# Editing a minibinder against a cyanobacterial protein

The target was a Cyanobacteriota protein annotated as isopropylmalate/homocitrate/citramalate synthase, possibly a single domain of it. Its site was a largely helical surface mixing aromatic, aliphatic and polar side chains.

Target sequence: MKEREDFLHPRNRYYGDFTPENLAFNANLQEFAQKITYICSLETGGKISAEKAYKDIKMLWKDLKSSKKQLGIGQKPPSTEEQNSP

Starting binder, 94 residues: SEDDIDDEYDEILQELARIIIKILRRNGGNYDNFSEEEQRLLALIMQLIREIAMAAFMQGDSSEAVKKRIRTYRRQVKRLEGLLEKIEEEEDDQ

The predicted pose of the binder on its target:
Amino acid sequence: MKEREDFLHPRNRYYGDFTPENLAFNANLQEFAQKITYICSLETGGKISAEKAYKDIKMLWKDLKSSKKQLGIGQKPPSTEEQNSP
Amino acid sequence: SEDDIDDEYDEILQELARIIIKILRRNGGNYDNFSEEEQRLLALIMQLIREIAMAAFMQGDSSEAVKKRIRTYRRQVKRLEGLLEKIEEEEDDQ
């Protein structure tokens, strides 16, 4: 089932409608994963300790969950490049 | 409880980060230097991270369903750790 990307995706990840809510949600997931890789780069580059990196990942996780609760209707994406994300 | 579930997810995310850090250490902290196997491993890790984030957003699942999902994620982490060990083992053999 998961390997066949048919129209029969009974429980699919959201895939592409361009509503503001869906775009913000997908951006939040992508940003979360990207921030984890950035934290890993900081640790490897000697900018933060391993302990600090894991603590920062934990805070990212908590922030992601808080963002979901707070924005059940419209998420407020983190400002990384533009103040206007959706 | 929800606190226990969050601790499980946090632990899984830390394990995934440890794998990424180990690959980065092999490459001078530069993702551009990853071998094809390392790039594939990173892609699998990133996909799992996104799946974990997605699953945490999904409400209404029973506690049993969530625990089964966490067991699946832990199995996938072990598989990813195994891939890293193969990469490291090949280096040690050389």
């Amino acid at each position: 089932m998961k390997e066949r990307e048919d129209f029969l995706h009974p429980r699919n990840r959201y895939y592409g409608d361009f509503t503001p809510e869906n775009l913000a949600f997908n951006a939040n997931l992508q940003e979360f994963a990207q921030k984890i890789t950035y934290i890993c780069s900081l640790e490897t580059g000697g900018k933060i300790s391993a302990e600090k990196a894991y603590k920062d990942i934990k805070m990212l996780w908590k922030d992601l969950k808080s963002s979901k609760k707070q924005l059940g209707i419209g998420q407020k994406p983190p400002s990384t490049e533009e103040q206007n994300s959706p | 409880s929800e606190d226990d579930i969050d601790d499980e997810y946090d632990e899984i995310l830390q394990e995934l980060a440890r794998i990424i850090i180990k690959i980065l250490r092999r490459n001078g902290g530069n993702y551009d230097n990853f071998s094809e196997e390392e790039q594939r491993l990173l892609a699998l890790i990133m996909q799992l991270i996104r799946e974990i984030a997605m699953a945490a957003f999904m409400q209404g699942d029973s506690s049993e369903a969530v625990k089964k999902r966490i067991r699946t994620y832990r199995r996938q982490v072990k598989r990813l750790e195994g891939l890293l060990e193969k990469i490291e083992e090949e280096e040690d053999d050389q």

All structures and binding effects described here came from prediction, not laboratory measurement. Every edit was made to the binder, and each variant was built from and compared with the running best, initially the starting design.

## Variant 1

The edits were isoleucine in place of Gln14, proline in place of Tyr31, leucine in place of Phe57 and aspartate in place of Gln59. Gln14 had touched target Tyr54, Tyr31 target Thr37, Phe57 target Phe25, Leu64 and Lys68, and Gln59 target Lys68.

The predicted interaction kept roughly the strength of the running best, and the edits were dropped. Ile14 added target Lys58, while Leu57 added target Lys65 and a backbone hydrogen bond to target Lys68. Pro31 and Asp59 lost contact, so gains and losses may have cancelled.

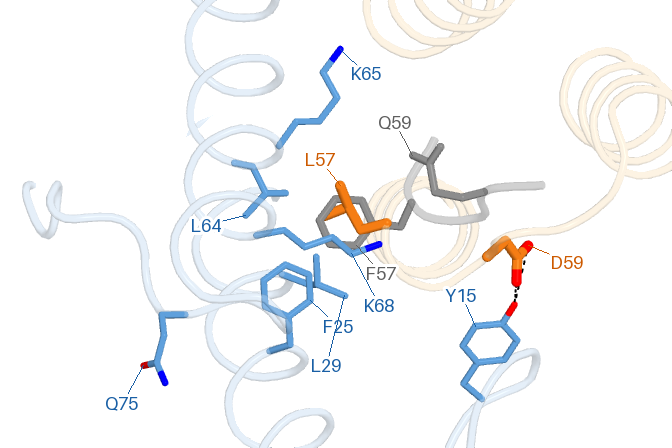
Leucine in place of Phe57 and aspartate in place of Gln59 (old side chains gray, new orange), with target Phe25, Leu64, Lys65 and Lys68 (blue). The close-ups each come from a single predicted structure, whose polar contacts are dashed; the text counts only contacts that most of the models share.

## Variant 2

Asparagine went in place of Asp6, which had formed a salt bridge with target Lys65. Predicted affinity worsened. Asn6 still lay against the lysine, so losing the charge pairing was the likely cost.

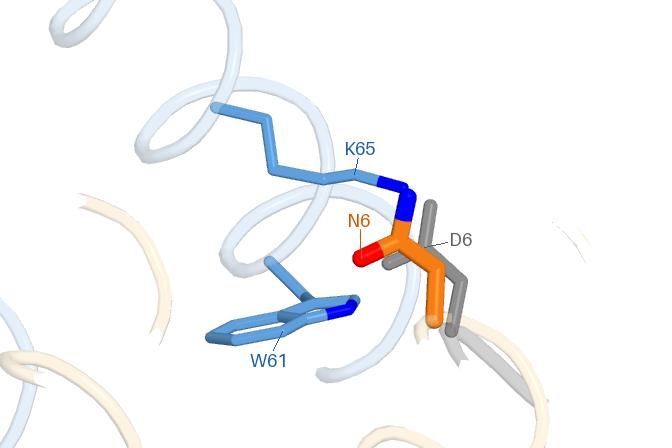
Asparagine in place of Asp6, with target Trp61 and Lys65.

## Variant 3

Leucine went in place of Met58, which had no lasting target contact. The model estimated essentially unchanged binding, and methionine stayed. Leu58 did not engage the target either, which probably explained the tie.

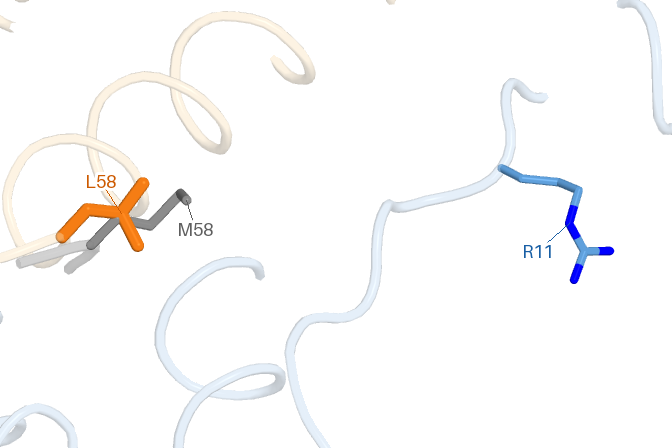
Leucine in place of Met58, with target Arg11.

## Variant 4

This variant had serine in place of Leu13, proline in place of Arg18, and valine in place of both Ile21 and Ala53. Leu13 had touched target Phe32 and Trp61, Arg18 target Tyr54, Ile21 target Cys40 and Glu43, and Ala53 target Phe32.

Computed binding was far weaker, and the binder could not be placed reliably. Proline may have disrupted the first helix and serine removed hydrophobic cover, but neither effect was isolated.

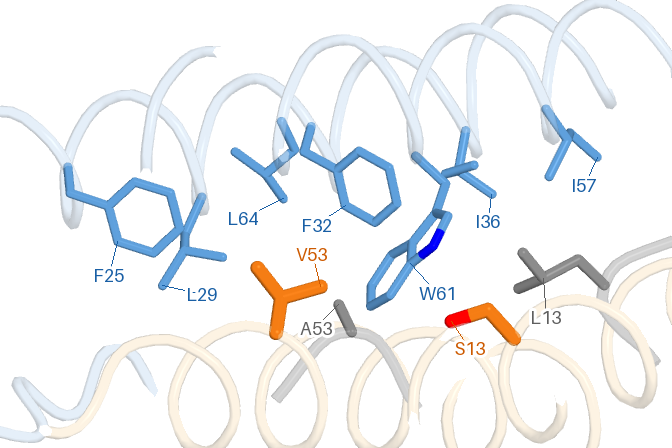
Valine in place of Ala53 and serine in place of Leu13, with target Phe32 and Trp61.

## Variant 5

Glutamate went in place of Ala17, which had grazed target Ile36, Cys40, Tyr54 and Ile57. The design ended up a far weaker predicted binder, with no dependable bound arrangement. Alanine's faint contacts probably marked a tight, largely nonpolar space unable to hold a longer, charged side chain.

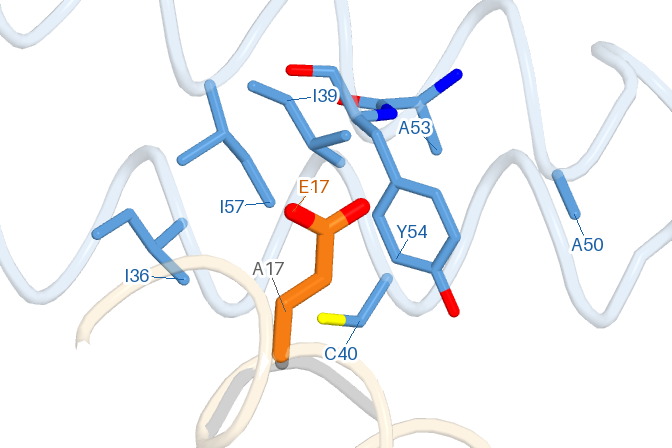
Glutamate in place of Ala17, overlaid on the earlier pose, with target Ile36, Cys40, Tyr54 and Ile57.

## Variant 6

Phenylalanine went in place of Asp10, a first-helix residue resting against target Lys58. Predicted affinity exceeded that of the running best, and the edit was carried forward.

Phe10 reached target Tyr54, Ile57, Lys58 and Trp61. Its ring probably buried a hydrophobic patch that aspartate had left open. Elsewhere, binder Arg50 gained target Leu29 and Gln30, while binder Arg25 lost its salt bridge to target Glu43.

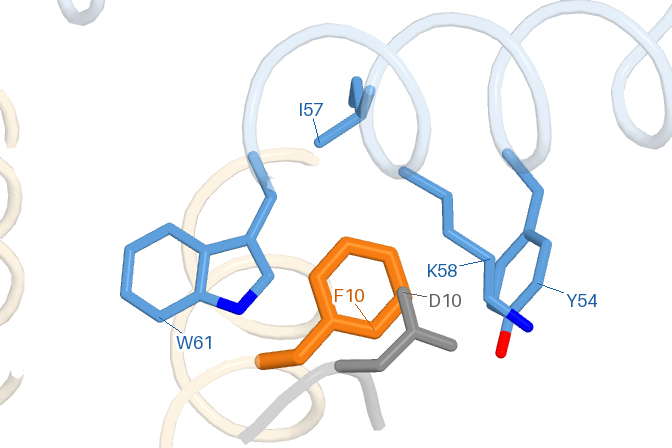
Phenylalanine in place of Asp10, with target Tyr54, Ile57, Lys58 and Trp61.

## Variant 7

Phenylalanine went in place of Leu13, which had lain against target Phe32 and Trp61. The modelled interaction stayed about as strong, and the edit was set aside. Phe13 met the same partners, suggesting that either hydrophobic side chain suited these rings.

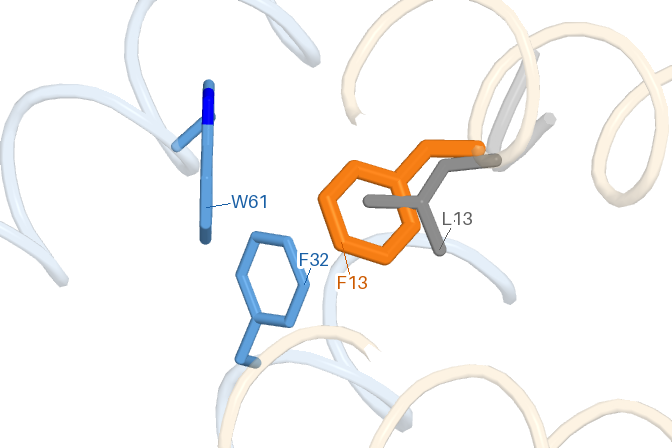
Phenylalanine in place of Leu13, with target Phe32 and Trp61.

## Variant 8

Glutamate went in place of Gln14, which had contacted target Tyr54 and Ile57. Predicted affinity fell. Glu14 only brushed the tyrosine, and binder Phe10 lost its contact with that ring. A negative charge seemed poorly suited to the edge of this hydrophobic patch.

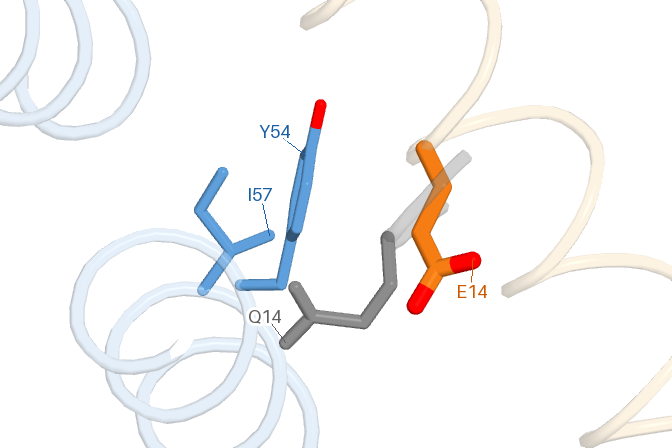
Glutamate in place of Gln14, with target Tyr54 and Ile57.

## Variant 9

The edits were phenylalanine in place of Asp6, valine in place of Ile20, proline in place of Arg50 and isoleucine in place of Ala53. Asp6 had engaged target Trp61 and Lys65, Ile20 target Cys40, Arg50 target Leu29 and Gln30, and Ala53 target Phe32 and Trp61.

The model estimated greatly diminished binding and gave no trustworthy complex. A proline within the second helix, crowding at position 53 and removal of the salt bridge were all plausible causes.

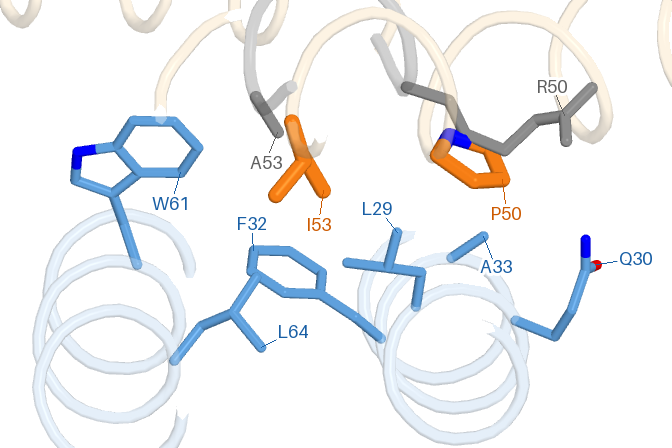
Isoleucine in place of Ala53 and proline in place of Arg50, with target Leu29, Gln30, Phe32 and Trp61.

## Variant 10

This variant had phenylalanine in place of Leu13, glutamine in place of Met54, and leucine in place of both Met46 and Phe57. Leu13 had touched target Phe32 and Trp61, Met54 target Leu29, and Met46 target Ala33, Gln34 and Thr37. Phe57 had sat among target Phe25, Trp61, Leu64, Lys65 and Lys68.

Computed binding was tighter, and all four edits entered the running best. Most partners were retained, although Leu46 lost target Gln34, and the Leu57 backbone gained a hydrogen bond to target Lys68. These modest changes did not clearly explain the gain, and no single edit could be credited.

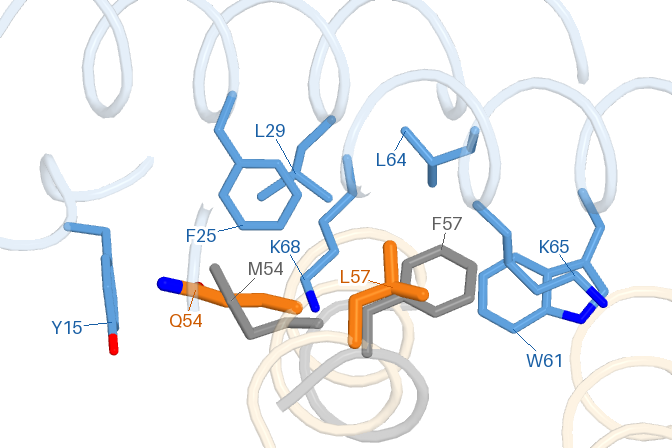
Leucine in place of Phe57 and glutamine in place of Met54, with target Phe25, Leu29, Trp61 and Lys68.

## Variant 11

The edits were leucine in place of Gln14, phenylalanine in place of Leu24, asparagine in place of Ala53 and arginine in place of Ala56. Gln14 had hydrogen-bonded to the backbone of target Tyr54, and Leu24 had touched target Cys40, Ser41 and Thr44. The alanines had faced target Phe32 and Trp61, respectively.

The result was a much weaker predicted binder with no reliable placement. Larger side chains, especially at the alanine positions, may have held the helices off the target.

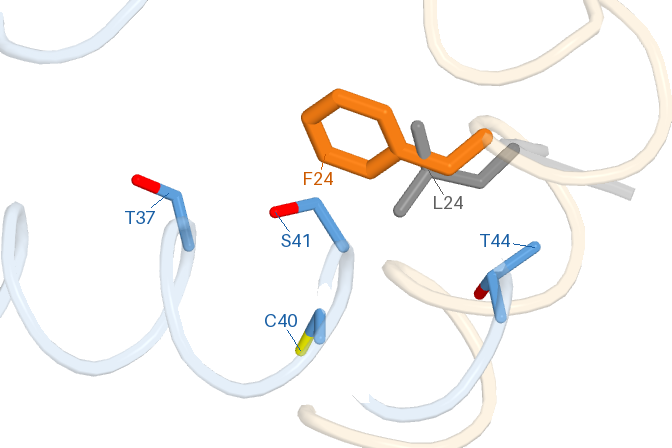
Phenylalanine in place of Leu24, overlaid on the earlier pose, with target Cys40, Ser41 and Thr44.

## Variant 12

Glutamate went in place of Leu57, which had nestled among target Phe25, Trp61, Leu64, Lys65 and Lys68. Predicted affinity trailed that of the running best. Glu57 retained only target Lys68, without the hydrogen bond. Despite its lysines, this pocket apparently preferred a nonpolar occupant.

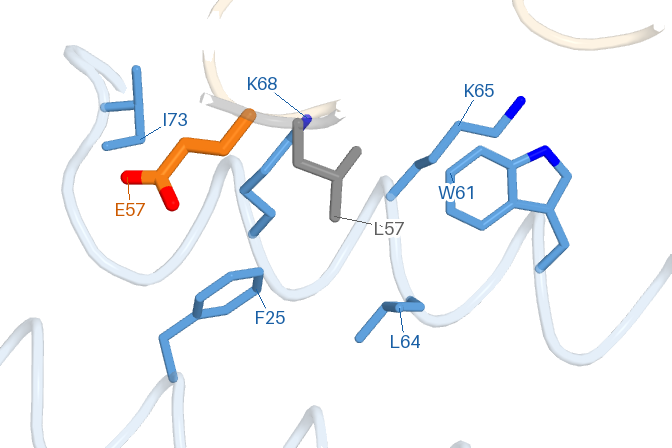
Glutamate in place of Leu57, with target Phe25, Trp61, Leu64, Lys65 and Lys68.

## Variant 13

This variant had tyrosine in place of Gln14, isoleucine in place of Gln39, phenylalanine in place of Ile49 and aspartate in place of Leu57. Gln14 had touched target Tyr54 and Ile57, and Ile49 target Phe32, Ala33 and Ile36. Leu57 had filled its pocket, while Gln39 had no regular partner.

The modelled interaction lost much of its strength, and the binder shifted. Asp57 merely skimmed target Lys65, Tyr14 lacked glutamine's hydrogen bond, and Phe49 lost target Ala33. Given variant 12, the acid at position 57 probably contributed.

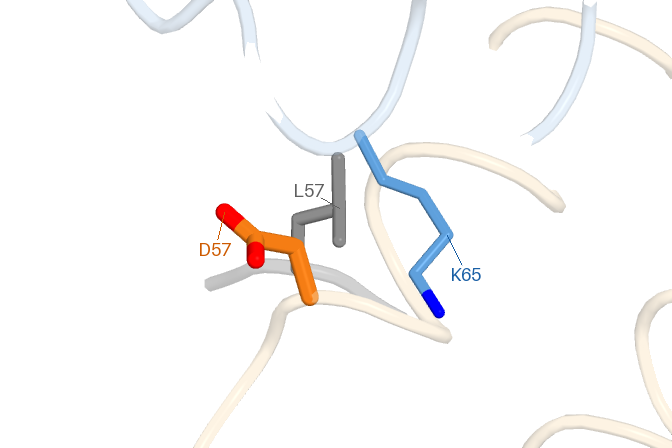
Aspartate in place of Leu57, with the old binder overlaid on the new pose beside target Lys65.

## Variant 14

The edits were histidine in place of Phe13, valine in place of Ile21, isoleucine in place of Leu42 and phenylalanine in place of Leu57. Phe13 had touched target Phe32 and Trp61, Ile21 target Cys40 and Glu43, and Leu57 the pocket around target Leu64. Leu42 had made no persistent contact.

Predicted affinity worsened sharply. The new residues kept the same partners, so the contacts did not explain the drop. Histidine's polarity or valine's shorter reach might have mattered.

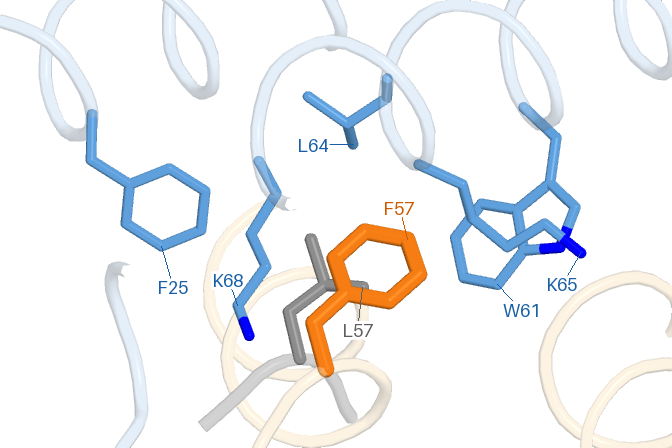
Phenylalanine in place of Leu57, with target Phe25, Trp61, Leu64 and Lys68.

## Variant 15

This variant had leucine in place of both Phe10 and Ile21, phenylalanine in place of Arg25 and valine in place of Gln54. Phe10 had covered target Tyr54, Ile57, Lys58 and Trp61, Ile21 target Cys40 and Glu43, and Gln54 target Leu29. Arg25 had grazed target Glu43 and Thr44.

The model estimated diminished binding. Leu21 kept its partners, Phe25 stayed peripheral and Val54 added target Tyr15. Leu10 no longer reached target Tyr54 or Trp61, a plausible but unisolated cause.

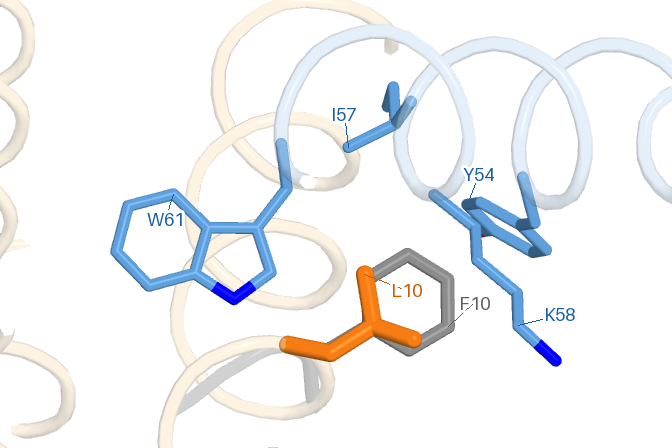
Leucine in place of Phe10, with target Tyr54, Ile57, Lys58 and Trp61.

## Variant 16

Alanine went in place of Gln47, a second-helix residue without a stable target partner. Computed binding was essentially unaltered, and glutamine stayed. Ala47 also had no partner, suggesting that this side chain contributed little.

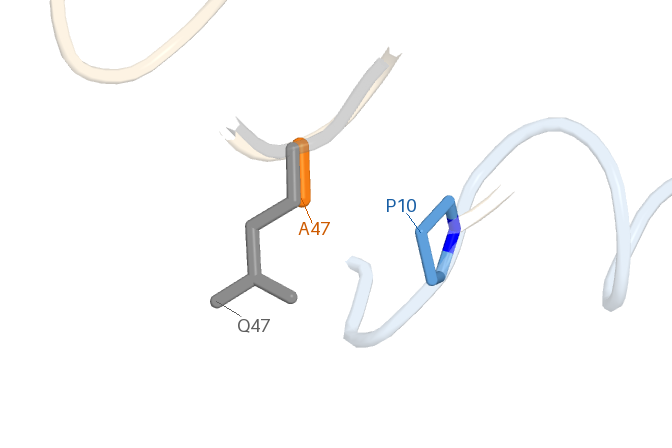
Alanine in place of Gln47, with target Pro10.

## Variant 17

The edits were serine in place of Phe10, valine in place of Tyr31, isoleucine in place of Arg50 and glutamate in place of Met58. Phe10 had bridged target Tyr54 and Trp61, and Tyr31, in a loop, had hydrogen-bonded to the backbone of target Thr37. Arg50 had touched target Leu29, Gln30 and Ala33, and Met58 by now reached target Tyr15 and Phe25.

The design ended up a weaker predicted binder. Ile50 kept its partners, but Ser10, Val31 and Glu58 made little or no contact. The cost was possibly shared among these losses.

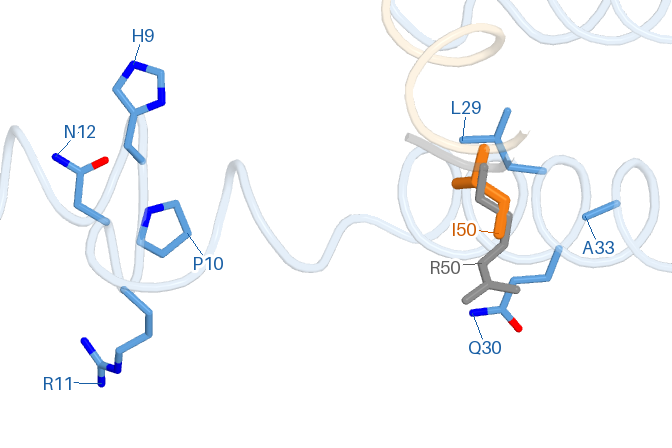
Isoleucine in place of Arg50, with target Leu29, Gln30 and Ala33.

## Variant 18

Alanine went in place of Arg40, which had no consistent target contact. Predicted affinity about equalled that of the running best, and the edit was not kept. Ala40 likewise found no partner, so the position probably lay outside the interface.

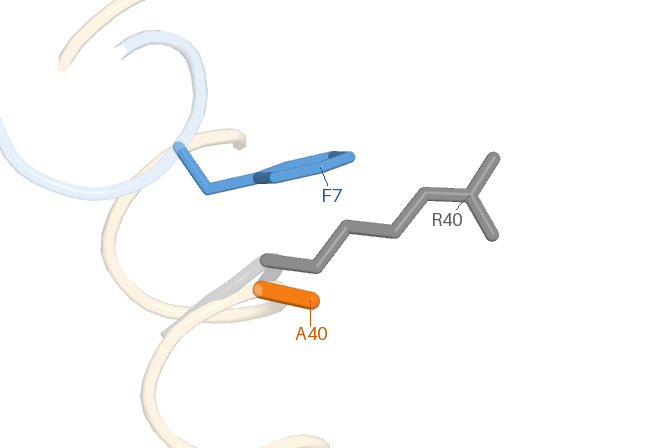
Alanine in place of Arg40, with target Phe7.

## The final design

Variant 10 was the overall best, with predicted binding far better than the start and a confidently modelled interface. Its edited residues were Phe10, Phe13, Leu46, Gln54 and Leu57.

Final sequence: SEDDIDDEYFEIFQELARIIIKILRRNGGNYDNFSEEEQRLLALILQLIREIAQAALMQGDSSEAVKKRIRTYRRQVKRLEGLLEKIEEEEDDQ

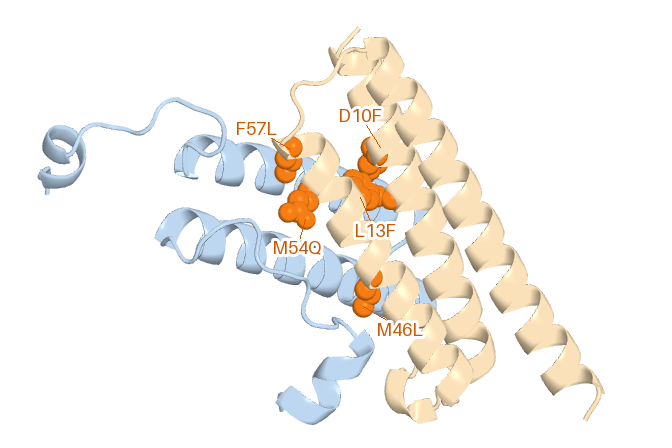
The final complex, with the target pale blue, the binder pale orange and side chains that differ from the start as orange spheres.

## What this target wants

The predictions favored hydrophobic cover around target Trp61: phenylalanine at binder position 10, leucine or phenylalanine at 13, and a nonpolar residue such as leucine at 57. At the edges, they favored binder Asp6 paired with target Lys65, and glutamine over glutamate at binder position 14. Binder Ile20, Ile21, Leu24, Tyr31, Leu46 and Ile49 covered the target helix from Phe32 to Thr44, although none was tested alone.

The predictions disfavored acidic side chains at binder positions 14, 17 and 57, and favored keeping Ala17. Less directly, combined edits argued against enlarging binder Ala53 or Ala56, placing a polar residue at 13, or putting proline in either contacting helix.